The target is single-stranded DNA-binding protein.

Target sequence: MNETLVTVVGNVATQPDFRRTANGSAVAHFRLAATARRWDRGREEWADAHTSFYSVWAWRTLASNVVASVTIGEPLIVRGRLRITSQERDGKRWTSADIDALSLGHDLARGTSAFRRVSQARPLAVEPVRMAGAAARAAAPEPTAADLATR

Starting binder sequence: GILEAFKRVEARLKELGAKEPLQPMQLAIKKQKEYGDASNPLAIAIAFIKQEYPDNEELQEIAKILESLQ

Structure prediction before any mutation:
Amino acid sequence: MNETLVTVVGNVATQPDFRRTANGSAVAHFRLAATARRWDRGREEWADAHTSFYSVWAWRTLASNVVASVTIGEPLIVRGRLRITSQERDGKRWTSADIDALSLGHDLARGTSAFRRVSQARPLAVEPVRMAGAAARAAAPEPTAADLATR
Amino acid sequence: GILEAFKRVEARLKELGAKEPLQPMQLAIKKQKEYGDASNPLAIAIAFIKQEYPDNEELQEIAKILESLQ
């Protein structure tokens, strides 16, 4: 697998948008602003130098937890798979950076967060369906936002 | 003042349908009112306008106005 795994630190730049697909899968989307900073000698403080924007996609349980926990402006650490795509639409070249989030959380270097454990129903007798080998389990793809929007 | 300028920009962003920069701009208004410091959401709104709407002259002028308020 030639996945690009990244960890991005930034601020939530749009309120998470939540929807369910036709088959009931939850998906959430928000923009994340990652601002590179440099030391300002004159003011003896860090100053903003450059902002990069990502689209962050979360699905299933993570999507539900995002909308319950994350709002615009909040500092986050996001870990996931980076996709860079370029398209042309209406004569404009468009480049997007998308992160399919595997996990994320509040950046406690920049504030506090209130943790709440998600309640779980105890399964009576549930046997998970397992594929042979670790490669089969690791290769299970997560849907992209485009896939979810069309479904 | 600064709050009135921010509110005029908010109204212009709504009028122009610029949904993504509108949200950090609304946060900037809230932070300016509550703390007198909107520097982070303001910078985000400016970057959104410059990067997502490079060919929209009205929005680029708005970005210049916001930059002058930093």

All structures and binding effects described here are computed, not measured.

The first candidate carries K31R, in the binder's second helix, where the lysine has no lasting contact with the target. Recognition of the target is predicted to improve over the starting design. The new arginine only grazes target G73. Its broader charged end may reach the target backbone more easily, but so faint a contact does not fully explain the gain. K31R enters the baseline.

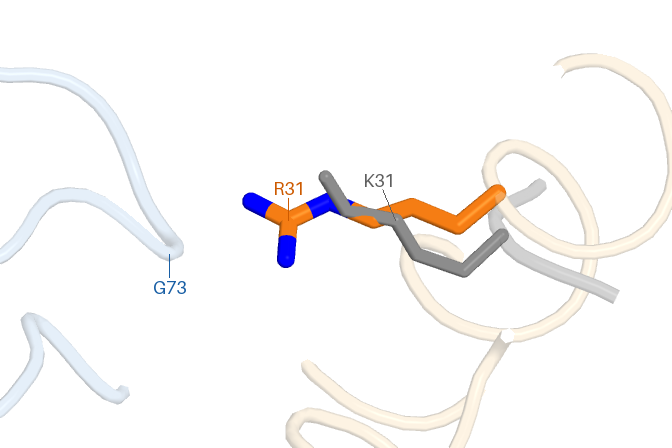
K31R beside target G73, with the old side chain in gray, the new one in orange and the target in blue. Throughout, dashed lines are the polar contacts of just the one model drawn; the description keeps to bonds found in a majority of the models.

F48M changes a third-helix phenylalanine that lies against target A13, T14, R31 and F53. The modelling suggests that this edit makes the binder far more potent at binding than the baseline. The methionine keeps only the contact with target F53. A slim, flexible side chain may fit here more comfortably than a rigid ring, even though it touches less of the target. F48M is carried forward.

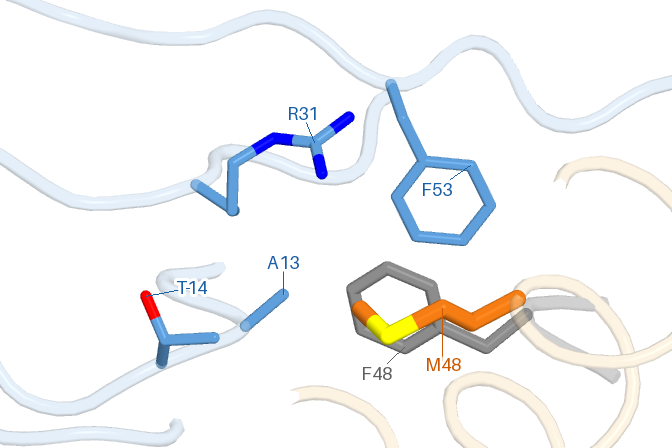
F48M with target A13, T14, R31 and F53.

E20I replaces a second-helix glutamate that rests against target T14 and R31 and forms a salt bridge with that arginine. The variant's affinity is estimated to be far lower than the baseline's. It cannot be placed reliably on the target, so its contacts are unknown. Isoleucine cannot pair with a positive charge, which makes loss of the salt bridge a likely cause. The baseline keeps E20.

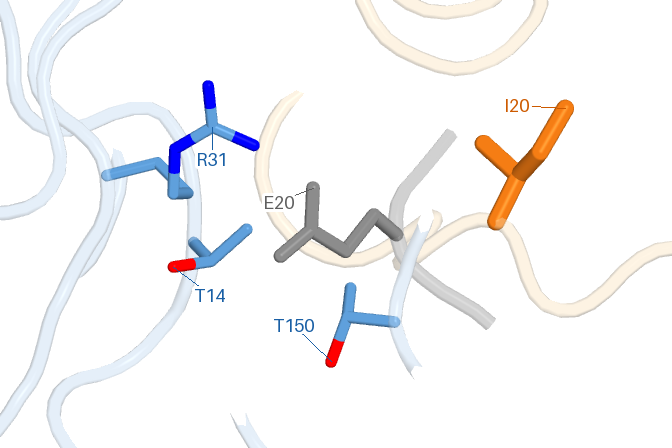
E20I laid onto the baseline's pose, with target T14, R31 and T150.

M48F/E52N alters two third-helix residues: the methionine against target F53 and a glutamate that forms a salt bridge with target R31. This candidate is expected to bind much worse. The phenylalanine meets target A13, R31 and F53, the asparagine has no stable partner, and binder E20 also loses its hold on target R31. Leaving that arginine without its acidic partners is probably costly, but the ring returns at the same time, so the effects cannot be separated. Neither edit is kept.

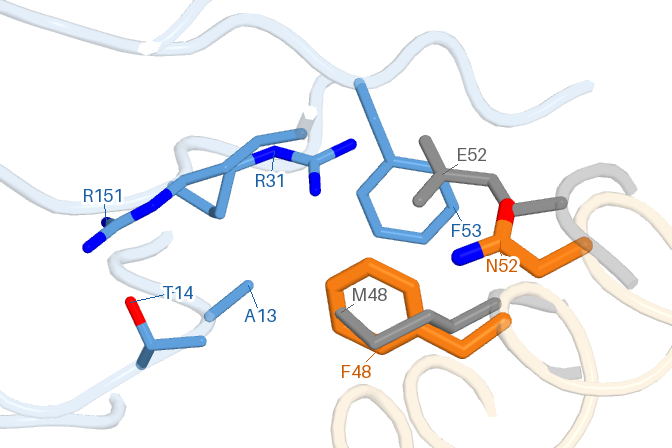
M48F/E52N with target A13, T14, R31, F53 and R151.

N40L/E52D also falls in the third helix, where the asparagine brushes target N11 and the glutamate pairs with target R31. Predicted recognition is better than in the baseline. The leucine settles against target N11, and the shorter aspartate preserves the salt bridge. Binder E20 no longer lies closely against target R31, though their charges still pair. The gain could come from the leucine's fuller contact, the shorter acid or both, and the two edits join the baseline together.

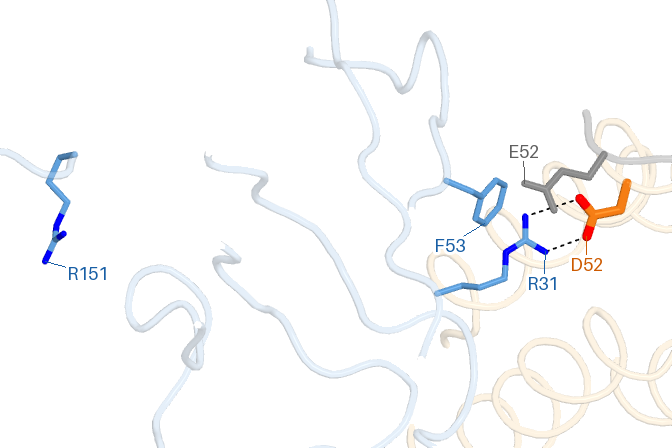
E52D with target R31, F53 and R151.

P24K replaces a second-helix proline in light contact with target A13 and I72. The edit is predicted to leave the binder far less potent than the baseline. No dependable bound arrangement emerges. One possibility is that a long, charged side chain cannot be accommodated beside these nonpolar target residues. The proline stays.

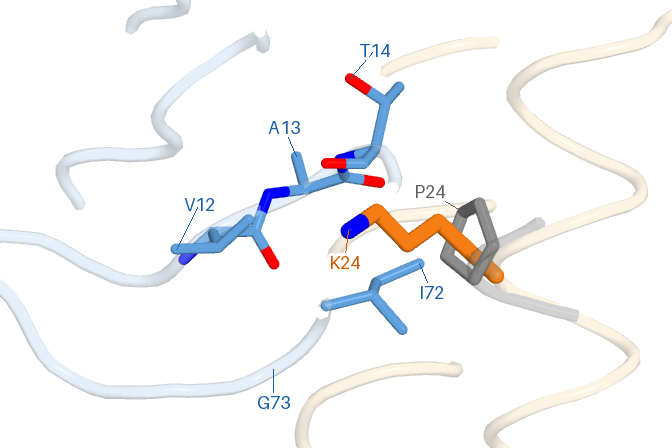
P24K laid onto the baseline's pose, with target V12, A13, T14, I72 and G73.

E20S puts serine in place of the glutamate that contacts target T14 and pairs with target R31. Estimated affinity falls far below that of the baseline. The serine just reaches target R31 and forms no salt bridge. Binder M48 gains contact with that arginine, but binder Q23 loses its packing against target T14, and binder Q51 loses its hydrogen bond to the backbone of target T51. The charge pair may therefore help position both helices. The edit is dropped.

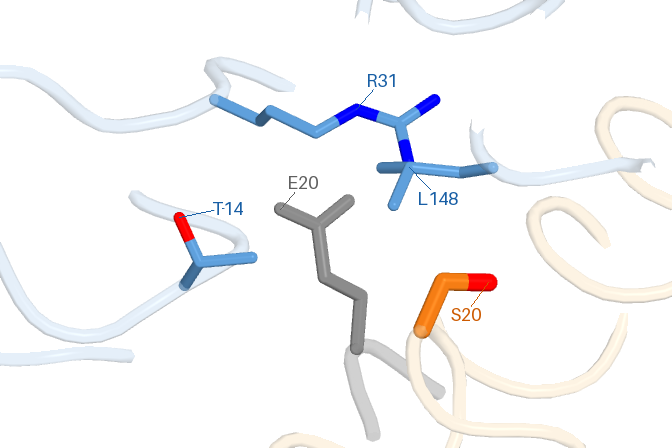
E20S with target T14, R31 and L148.

E20D/Q23R shortens the same acid, the partner of target T14 and R31, and replaces a second-helix glutamine that lies against target T14 and hydrogen-bonds to the backbone of target Q15. In the prediction, this variant binds much worse. Its position on the target is too uncertain to give contacts. The shorter acid could fall short, or the new arginine could be too large or be repelled by target R31; this candidate alone cannot say which. The baseline is unchanged.

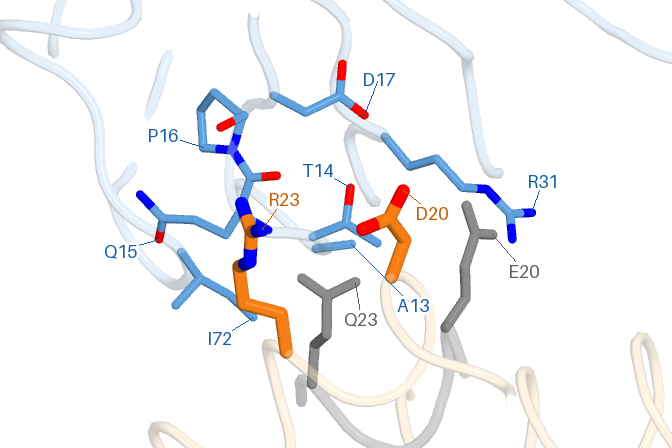
E20D/Q23R laid onto the baseline's pose, with target residues including T14, Q15 and R31.

Q23L changes only that glutamine, with its contact to target T14 and its bond to the target Q15 backbone. Computed recognition is far poorer than in the baseline, and the modelling finds no convincing complex. Leucine is similar in size to glutamine, but its side chain cannot form hydrogen bonds. The amide's bond to the target backbone thus seems to be what matters here, and the binder retains Q23.

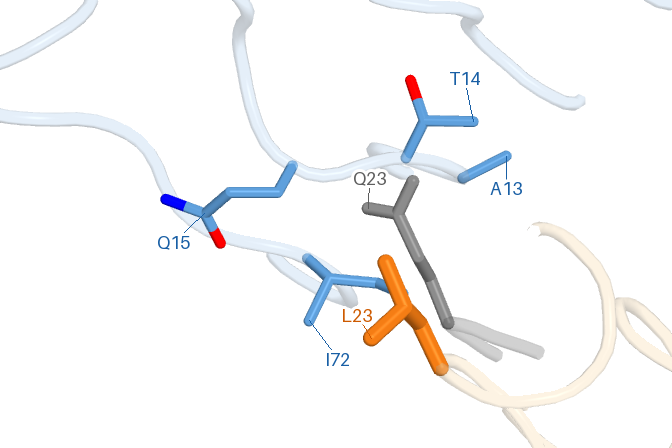
Q23L with target A13, T14, Q15 and I72.

E20L brings leucine to the position where glutamate meets target T14 and R31. This edit is expected to make the binder much less potent. The leucine only skims those target residues, and binder Q51 again loses its bond to the target T51 backbone. Nonpolar bulk appears to be no better a substitute for the negative charge than serine's hydroxyl. The glutamate remains in the baseline.

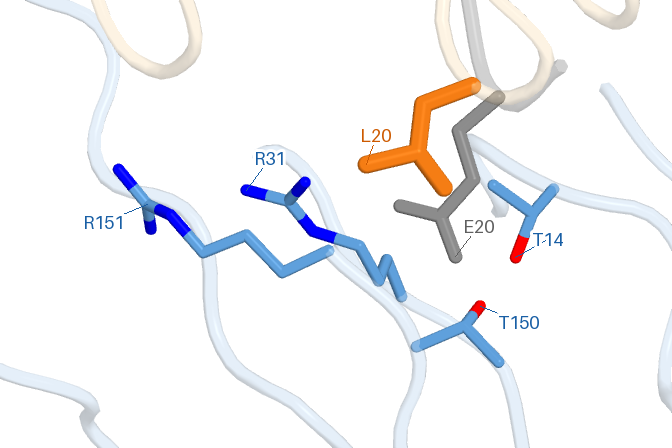
E20L with target T14, R31, T150 and R151.

A47Q enlarges a third-helix alanine that sits against target T51 and F53. The variant's affinity is estimated to be close to the baseline's. Glutamine touches the same target residues and adds no hydrogen bond to them, which suggests that there is room for a longer side chain but little for its amide to gain. The baseline keeps alanine.

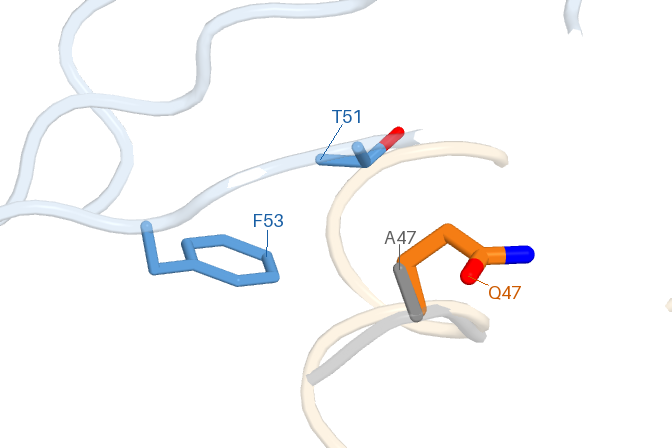
A47Q with target T51 and F53.

P24A replaces the proline that lightly touches target A13 and I72. This candidate is predicted to bind about as well as the baseline. The alanine keeps a faint contact with target I72. Elsewhere, binder R31 gains a hydrogen bond to the backbone of target G73, while binder Q23 loses its packing against target T14, and these shifts may offset each other. Taken with P24K, the result suggests that a small, uncharged residue matters more than the proline ring itself. The edit is not carried forward.

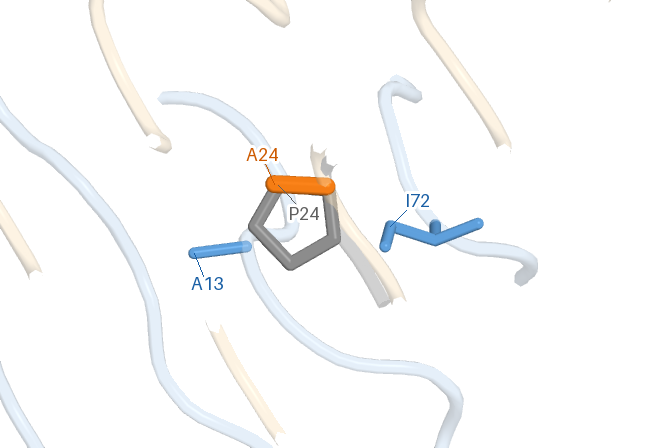
P24A with target A13 and I72.

M48E puts an acid in place of the methionine that rests on target F53. Modelled recognition is far poorer than in the baseline, and no trustworthy placement is found. Although target R31 is nearby, this position does not seem to welcome a negative charge. A carboxylate beside the target's aromatic ring would probably have to shed water for little return. The methionine stays.

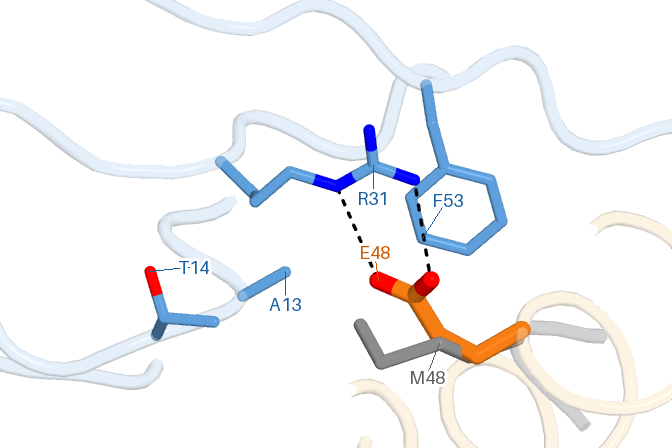
M48E with target A13, T14, R31 and F53.

A47S/D55R changes the alanine against target T51 and F53, along with a loop aspartate that contacts target K92 and forms a salt bridge with it. The pair is predicted to leave binding potency about equal to the baseline's. Serine keeps the alanine's contacts, while the arginine loses the salt bridge and merely brushes target K92 and R151. Binder Y53 now lies against target R151, and binder N56 contacts target T150 and hydrogen-bonds to its backbone. These contacts with the end of the target chain may compensate, or the lost bridge may matter little. Neither edit is adopted.

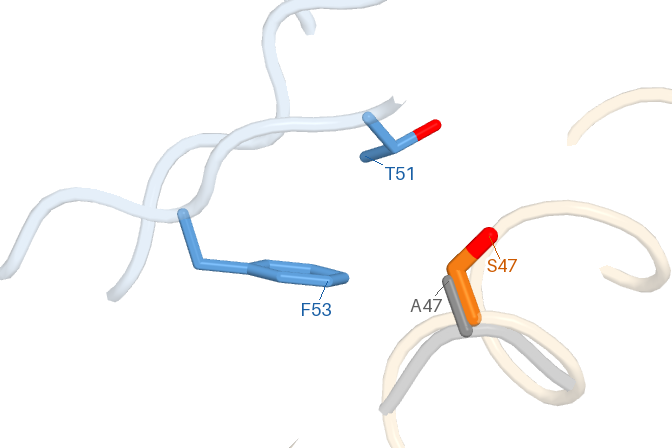
A47S with target T51 and F53.

E20M/I44G replaces the glutamate at target T14 and R31 together with a third-helix isoleucine nestled against target A13, A33 and F53. Estimated affinity is far lower than the baseline's, and the variant has no well-defined binding position. Methionine lacks the charge, while glycine removes a hydrophobic side chain and may loosen the helix. Other uncharged residues at binder position 20 are already very costly alone, so the share due to I44G is unknown. Both edits are discarded.

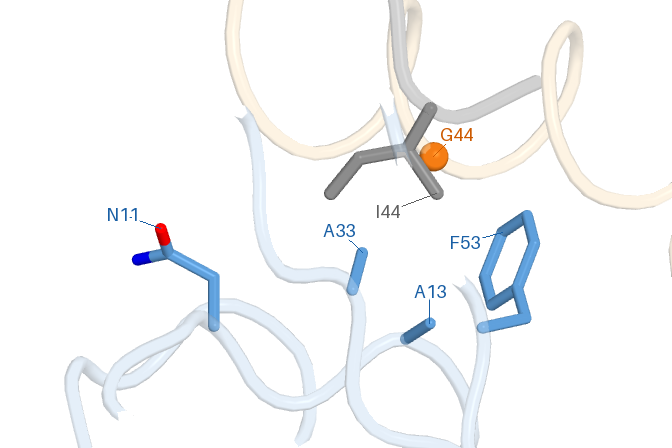
I44G with target N11, A13, A33 and F53.

M48F, now on its own, exchanges the methionine against target F53 for the original phenylalanine. The variant is expected to bind much worse than the baseline. The ring again reaches target A13, T14, R31 and F53. This mirrors F48M and shows that the ring carries a predicted penalty even with an acid at binder position 52. The contacts do not reveal why, though crowding near target R31 is plausible. The baseline retains M48.

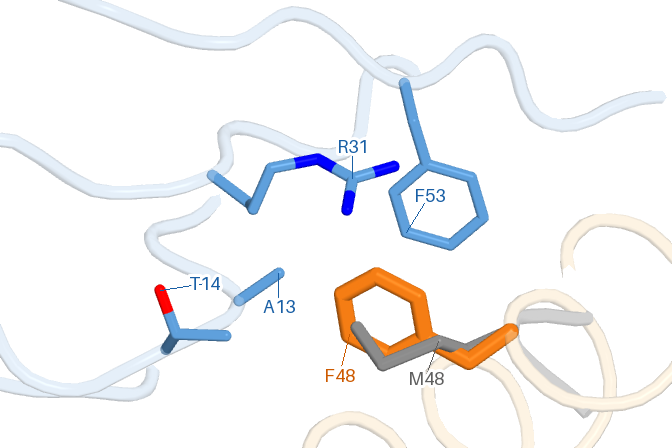
M48F with target A13, T14, R31 and F53.

L27F enlarges a second-helix leucine that leans on target I72. Recognition is predicted to be much poorer than in the baseline. The phenylalanine covers target I72 and G73, and binder P24 makes firmer contact with target I72. However, binder E20 loses its contact with target T14, and binder I44 loses target A33 and F53. The larger ring may tilt the binder, trading central hydrophobic packing for local contact. The leucine is kept.

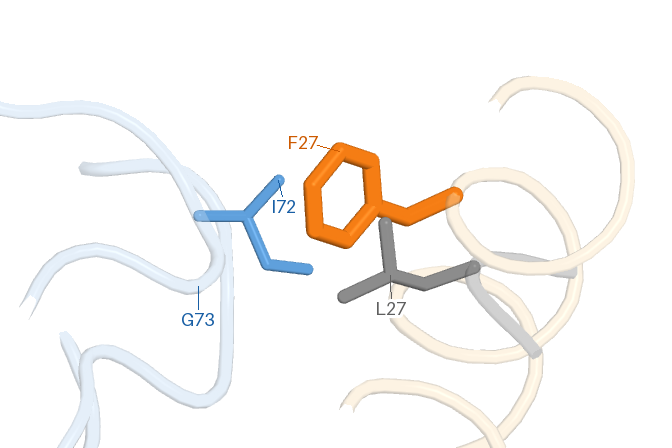
L27F with target I72 and G73.

E20D, by itself, shortens the glutamate that touches target T14 and pairs with target R31. The modelling suggests a binder about as potent as the baseline. Aspartate preserves both interactions, and binder M48 gains contact with target R31. Charge therefore seems more important than length at this position. The result also points to Q23R, alone or in combination, as the source of the loss in E20D/Q23R. The baseline keeps its glutamate.

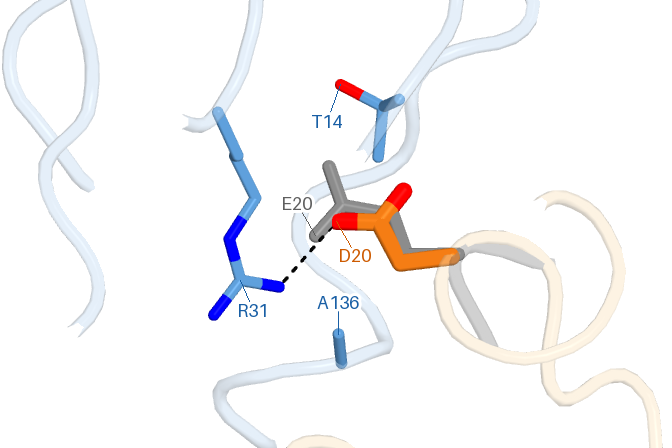
E20D with target T14, R31 and A136, the baseline binder laid onto the variant's pose.

The best design overall is K31R/N40L/F48M/E52D. It is predicted to bind far better than the starting design, and its interface is modelled with confidence.

Final binder sequence: GILEAFKRVEARLKELGAKEPLQPMQLAIKRQKEYGDASLPLAIAIAMIKQDYPDNEELQEIAKILESLQ

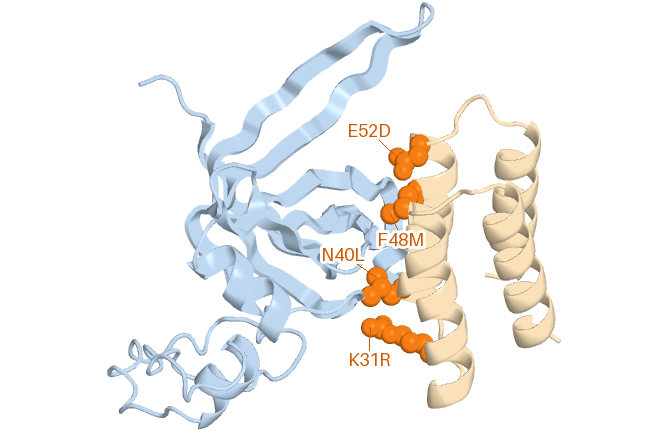
The final complex, with the target in pale blue, the binder in pale orange and the side chains of K31R/N40L/F48M/E52D as orange spheres.

For this target, the predictions favor acids at binder positions 20 and 52, both paired with target R31. Glutamate or aspartate serves at 20, whereas every uncharged replacement tried there brings a large predicted loss. Either acid forms the bridge at 52, and aspartate's apparent advantage is seen only alongside leucine at 40, which contacts target N11. Glutamine is favored at binder position 23, probably for its hydrogen bond to the target Q15 backbone. Binder Q51 makes a similar bond to target T51, though no edit tests it.

The nonpolar contacts appear to reward fit over bulk. The favored binder has methionine at 48 against target F53 and leucine at 27 against target I72. It also keeps isoleucine at 44 against target A13, A33 and F53, although that residue is never changed alone. Arginine is preferred to lysine at binder position 31, near target G73. There is more freedom at binder position 24, which takes proline or alanine, and at 47, which takes alanine or glutamine, as well as serine when paired with D55R.

The predictions argue against removing the charge at binder position 20, placing leucine or probably arginine at 23, placing lysine at 24 or glutamate at 48, and using phenylalanine at 27 or 48, where the ring touches more of the target yet is expected to bind much worse.